Researcher: The target is a bacterial heme-binding protein.

Target sequence: MPELTLEYANHLIATGISAAEAEGMKAVFAIVDTGANLVAFARMDDAWLASNELAIAKARTSVIFQAPTAALAAPIEIGKPALHFDHVHSPGLLLVGGGVPLLDTDGTLIGGLGASGGSPDQDDALARAASS

Starting binder sequence: LEELRERLLNAPPDEAVAAALELLDAARREYDMPDDAYSIIDEMIEDLRSAKPERQTNLFYEIAAFVRNLELIHEYN

Modeller: Every structure and effect on binding here is computed rather than measured.

Researcher: What does F66M do in the binder's fourth helix?

Modeller: It is predicted to diminish binding, so the starting design remains the template. F66 only grazes target L54, yet with methionine the binder cannot be placed reliably. That light contact does not explain the loss.

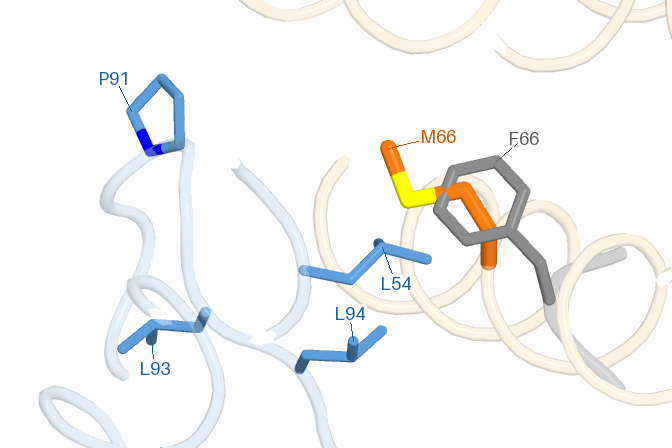
F66M with target L54, P91, L93 and L94, showing the old side chain in gray, the new in orange and target residues in blue. These views use one predicted model apiece and draw its polar contacts as dashes; some don't hold up in repeat predictions, and the text doesn't count them.

Researcher: And E43G, in the third helix?

Modeller: Predicted binding is reduced. E43 rests against target L49 and A50, close to the like charge of E53, while the glycine variant has no dependable docking. Glycine removes the charge, but probably sacrifices packing and helix stability.

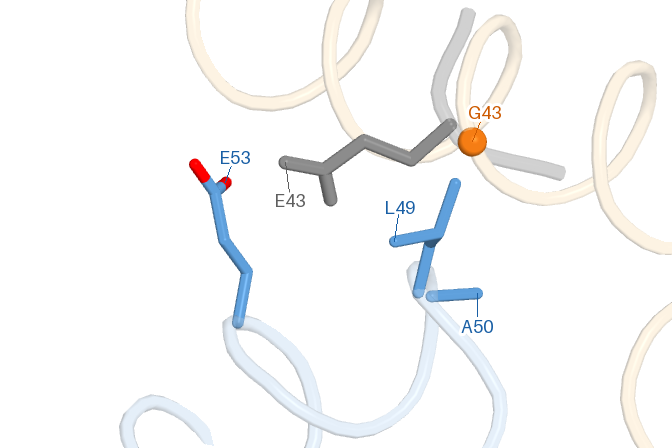
E43G with target L49, A50 and E53.

Researcher: What about E46R, a turn further along?

Modeller: Predicted binding is essentially unchanged, and the template stays. Either side chain lies against target L49, suggesting that the sign of the charge matters little here.

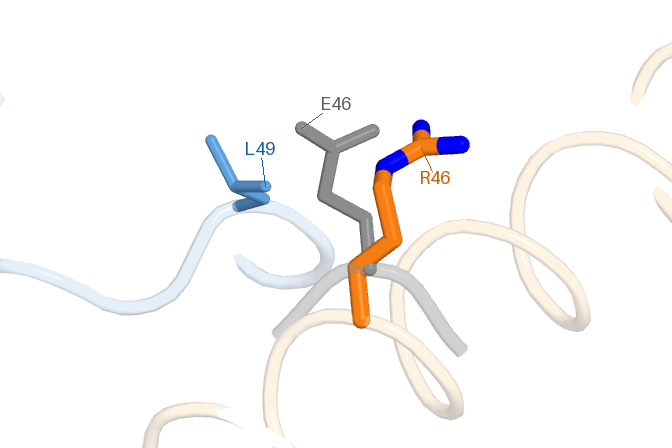
E46R beside target L49.

Researcher: How does L59G/F66M fare, with both mutations in helix 4?

Modeller: It scores far below the template. L59 sits against target W48 and F66 brushes L54, but the variant's placement is uncertain. Since F66M alone costs less, losing the leucine's hydrophobic contact or helical support probably adds to the damage.

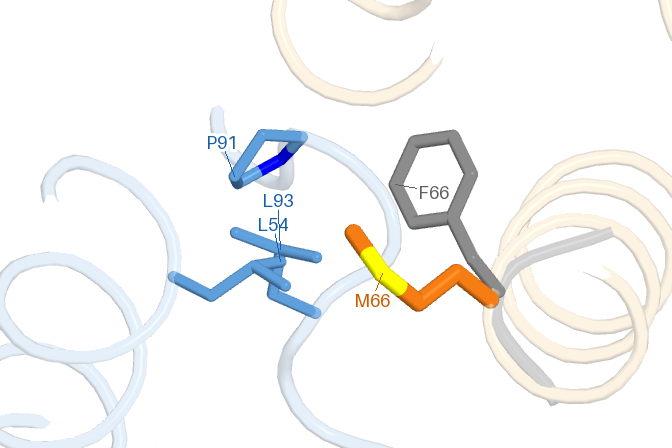
F66M in the double variant, laid onto the earlier design's pose, with target L54, P91 and L93.

Researcher: And N58G/Y76W, in the same helix?

Modeller: The pair is predicted to boost binding and becomes the template. Y76 contacts target P81, whereas the larger W76 meets I76, G79, K80 and L83. N58 skims target W48 and Q122, and G58 also skims G118 and S119. Binder D36 loses its packing against target P91. The broader ring may help, but neither mutation is tested alone.

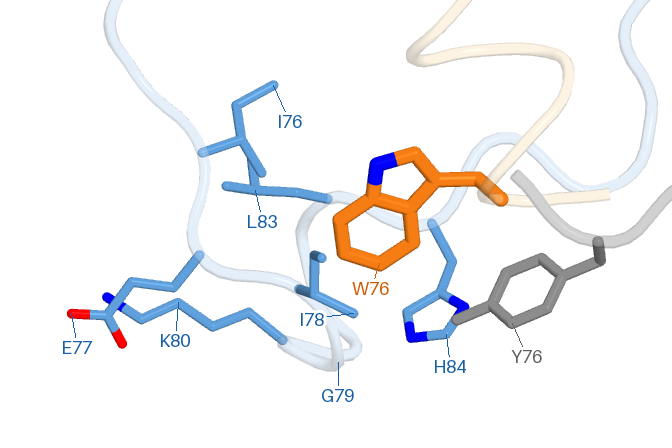
Y76W, with the old binder laid onto the new pose, near target I76, G79, K80 and L83.

Researcher: Back in helix 3, what does E43A give?

Modeller: Predicted binding is improved, and the mutation is carried forward. Alanine keeps the contacts with target L49 and A50 without placing a negative charge near E53. It plausibly relieves repulsion while supporting the helix better than glycine. Meanwhile, binder W76 trades target G79 and K80 for L95.

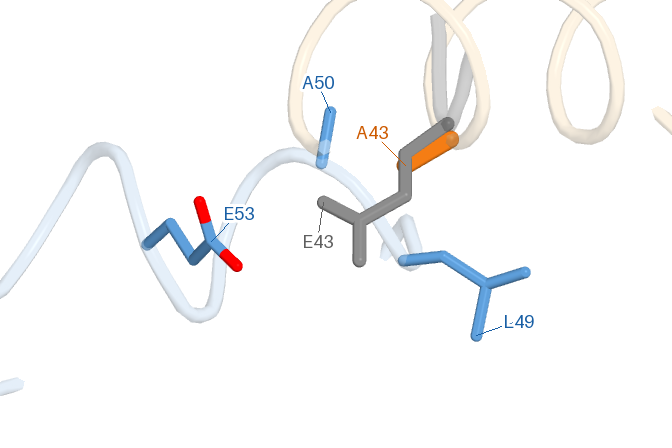
E43A with target L49, A50 and E53.

Researcher: What happens with Y61H, in helix 4?

Modeller: It scores about level with the template, so tyrosine stays. Both rings lie against target S119. Binder R68 and L72 gain contact with target I76, while W76 loses target L95, with no evident net benefit.

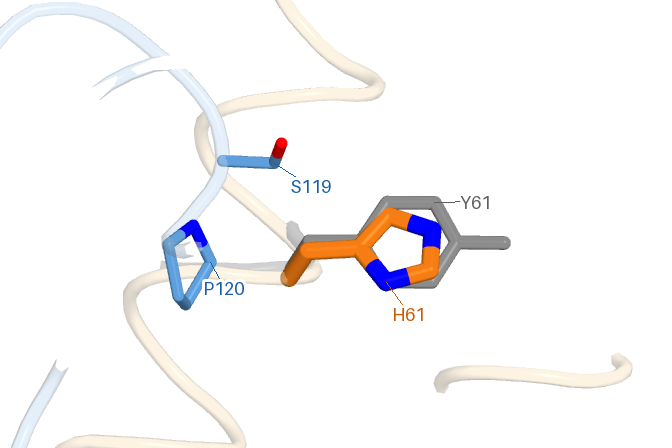
Y61H beside target S119 and P120.

Researcher: How about a bulky side chain in helix 3, A43W?

Modeller: Predicted binding is about the same, and alanine is retained. Tryptophan keeps target L49 and A50 and reaches E53. Binder F66 gains packing against target L54, but binder S39 loses a hydrogen bond to E53. Position 43 seems to accept small or large nonpolar side chains.

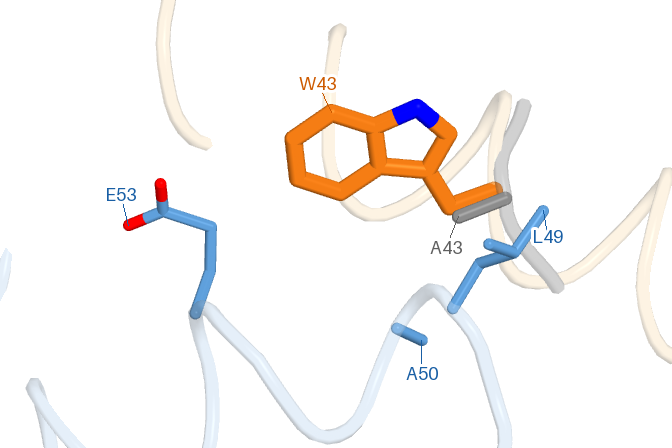
A43W with target L49, A50 and E53.

Researcher: And D36V, early in that helix?

Modeller: This variant is expected to be a stronger binder and becomes the template. Aspartate makes only glancing contact with target E53 and G92, whereas valine settles against E53. Added packing and less negative charge near that glutamate may outweigh the loss of its hydrogen bond with binder S39.

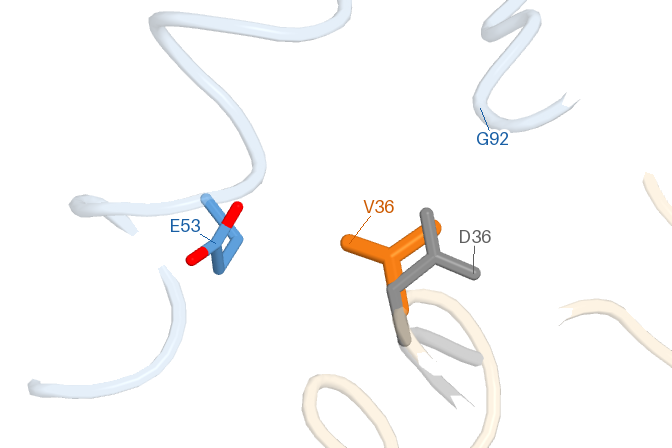
D36V near target E53 and G92.

Researcher: What does I40Y do, one turn along?

Modeller: Predicted binding is much weaker. I40 fits against target E53 and L54, and with tyrosine no reliable bound arrangement emerges. The long aromatic side chain may be too large for that space.

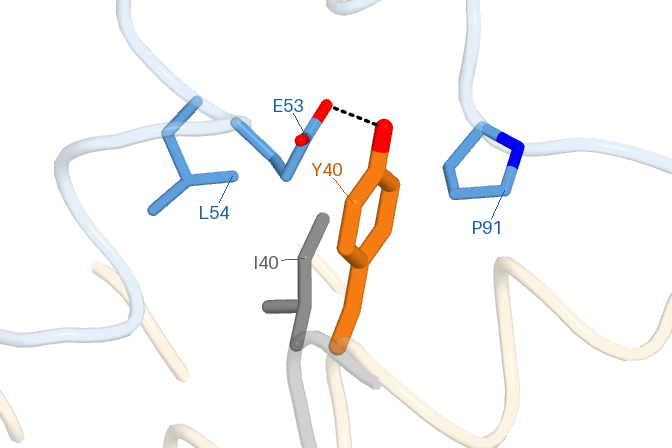
I40Y with target E53, L54 and P91.

Researcher: And A37Y, also in helix 3?

Modeller: It scores above the template and replaces it. Alanine has no consistent target contact, while tyrosine reaches target G92 and hydrogen-bonds to the backbone of L93. Its ring apparently spans a gap to this loop, bringing a hydroxyl within reach of the main chain.

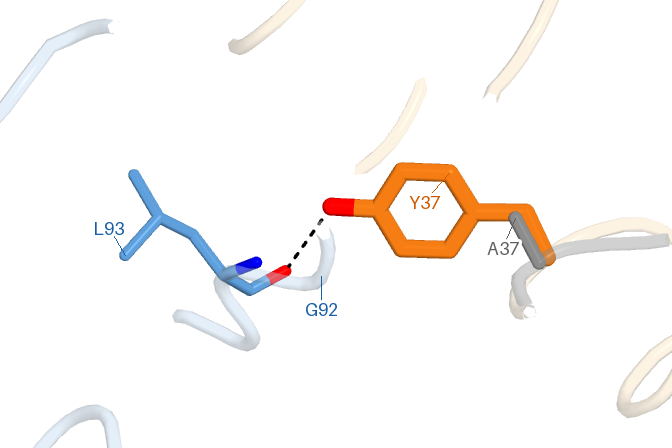
A37Y beside target G92 and L93.

Researcher: What about D47E, further down that helix?

Modeller: It is predicted to diminish binding. D47 nestles against target W48 and L49 and hydrogen-bonds to the backbone of L49 and A50. Glutamate keeps only the W48 contact. Binder E46 also loses its packing with L49, and R55 with W48. The extra methylene probably pushes the carboxylate out of position.

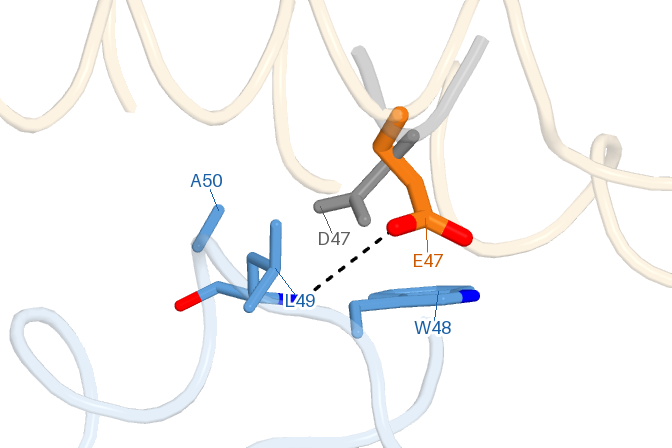
D47E with target W48, L49 and A50.

Researcher: How does N69D fare in helix 4?

Modeller: The variant is expected to be a weaker binder. N69 touches target L94 and hydrogen-bonds to the backbone of L93 and L95. Aspartate lies against L94 and L95 and keeps the L95 bond but not the L93 bond, plausibly because it lacks asparagine's donor group. Binder I73 also loses target L93, and W76 loses L95.

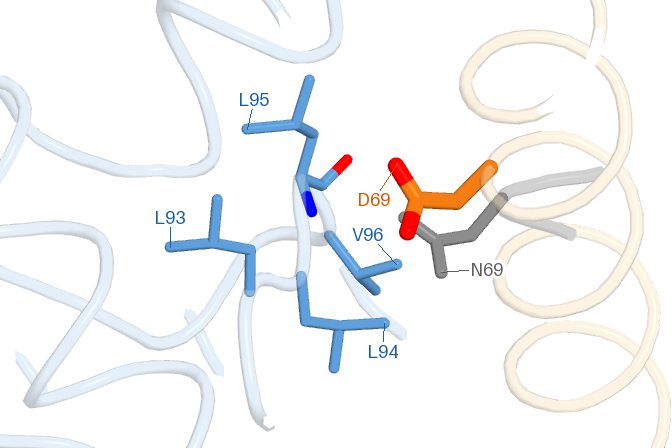
N69D with target L93, L94, L95 and V96.

Researcher: And R55Q, early in helix 4?

Modeller: Predicted binding hardly changes, so arginine stays. R55 leans on target K26 and W48 and hydrogen-bonds to the backbone of D46, while glutamine only brushes these residues. Those interactions seem to contribute little overall.

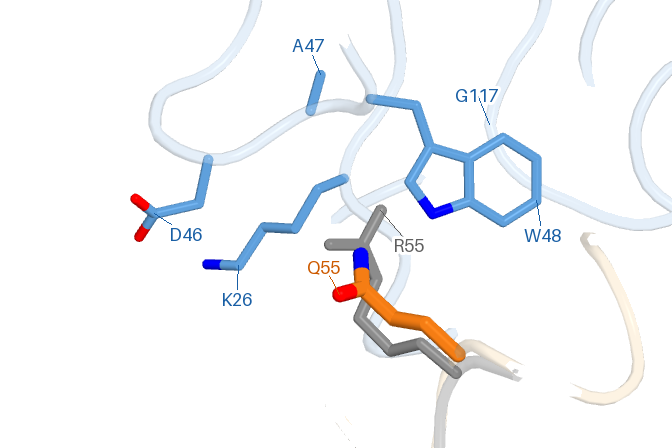
R55Q near target K26, D46 and W48.

Researcher: What does D47N do in helix 3?

Modeller: Predicted binding is sharply reduced. Asparagine preserves the packing with target W48 and L49 and the bond to L49's backbone, but loses the bond to A50. Backbone NH groups at the start of a helix suit a negatively charged acceptor. Together with D47E, this suggests that both charge and length matter.

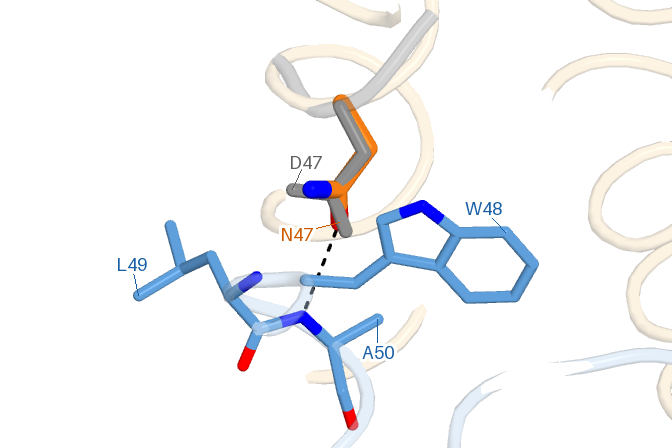
D47N with target W48, L49 and A50.

Researcher: And I40T, in the same helix?

Modeller: It scores below the template. Threonine keeps isoleucine's contact with target L54 but loses E53, although binder M44 now reaches L54. A smaller, more polar side chain probably fills this site less well.

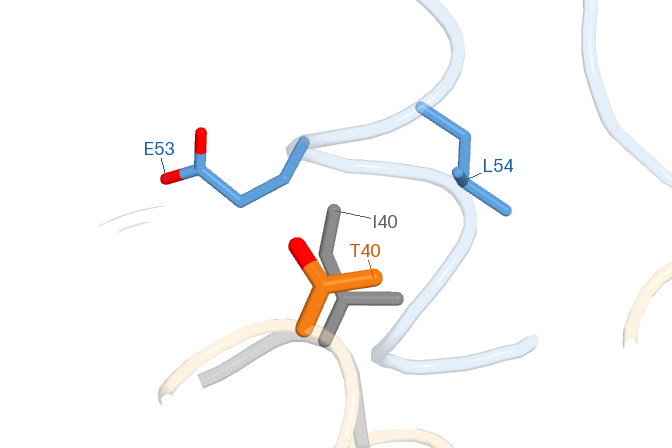
I40T beside target E53 and L54.

Researcher: Which design ranks highest overall?

Modeller: The template carrying D36V/A37Y/E43A/N58G/Y76W. Its predicted binding is far stronger than the starting design's, and its interface is modelled with confidence.

Final sequence: LEELRERLLNAPPDEAVAAALELLDAARREYDMPDVYYSIIDAMIEDLRSAKPERQTGLFYEIAAFVRNLELIHEWN

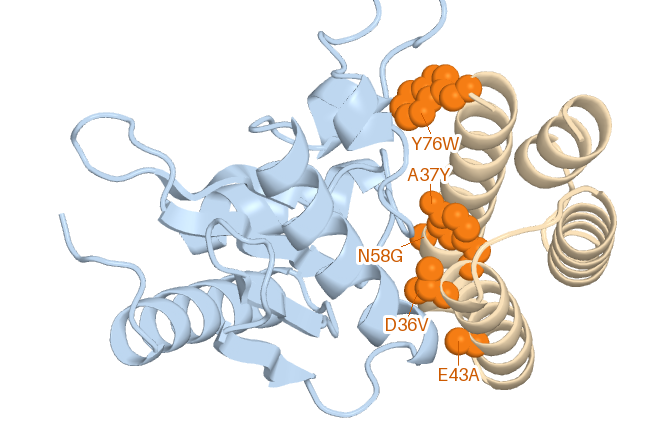
The whole final complex, with the target pale blue, the binder pale orange and side chains that differ from the start as orange spheres.

Researcher: What does this target want from a binder?

Modeller: The predictions favor hydrogen bonds to the target's backbone, surrounded by well-fitted nonpolar contacts from helices 3 and 4. For the bonds, they prefer a short, charged aspartate at binder position 47, facing target L49 and A50, an asparagine at 69 that can both donate and accept, facing L93 and L95, and a tyrosine at 37 that reaches L93.

For packing, they favor isoleucine at binder position 40, phenylalanine at 66 and probably leucine at 59. Tryptophan at 76 and glycine at 58 are supported only as a pair. Near target E53, nonpolar side chains at binder positions 36 and 43 are preferred to acidic ones. Positions 46, 55 and 61 tolerate the replacements tried.

The predictions argue against glycine at 43, methionine at 66, tyrosine or threonine at 40, aspartate at 69, and lengthening or neutralizing D47.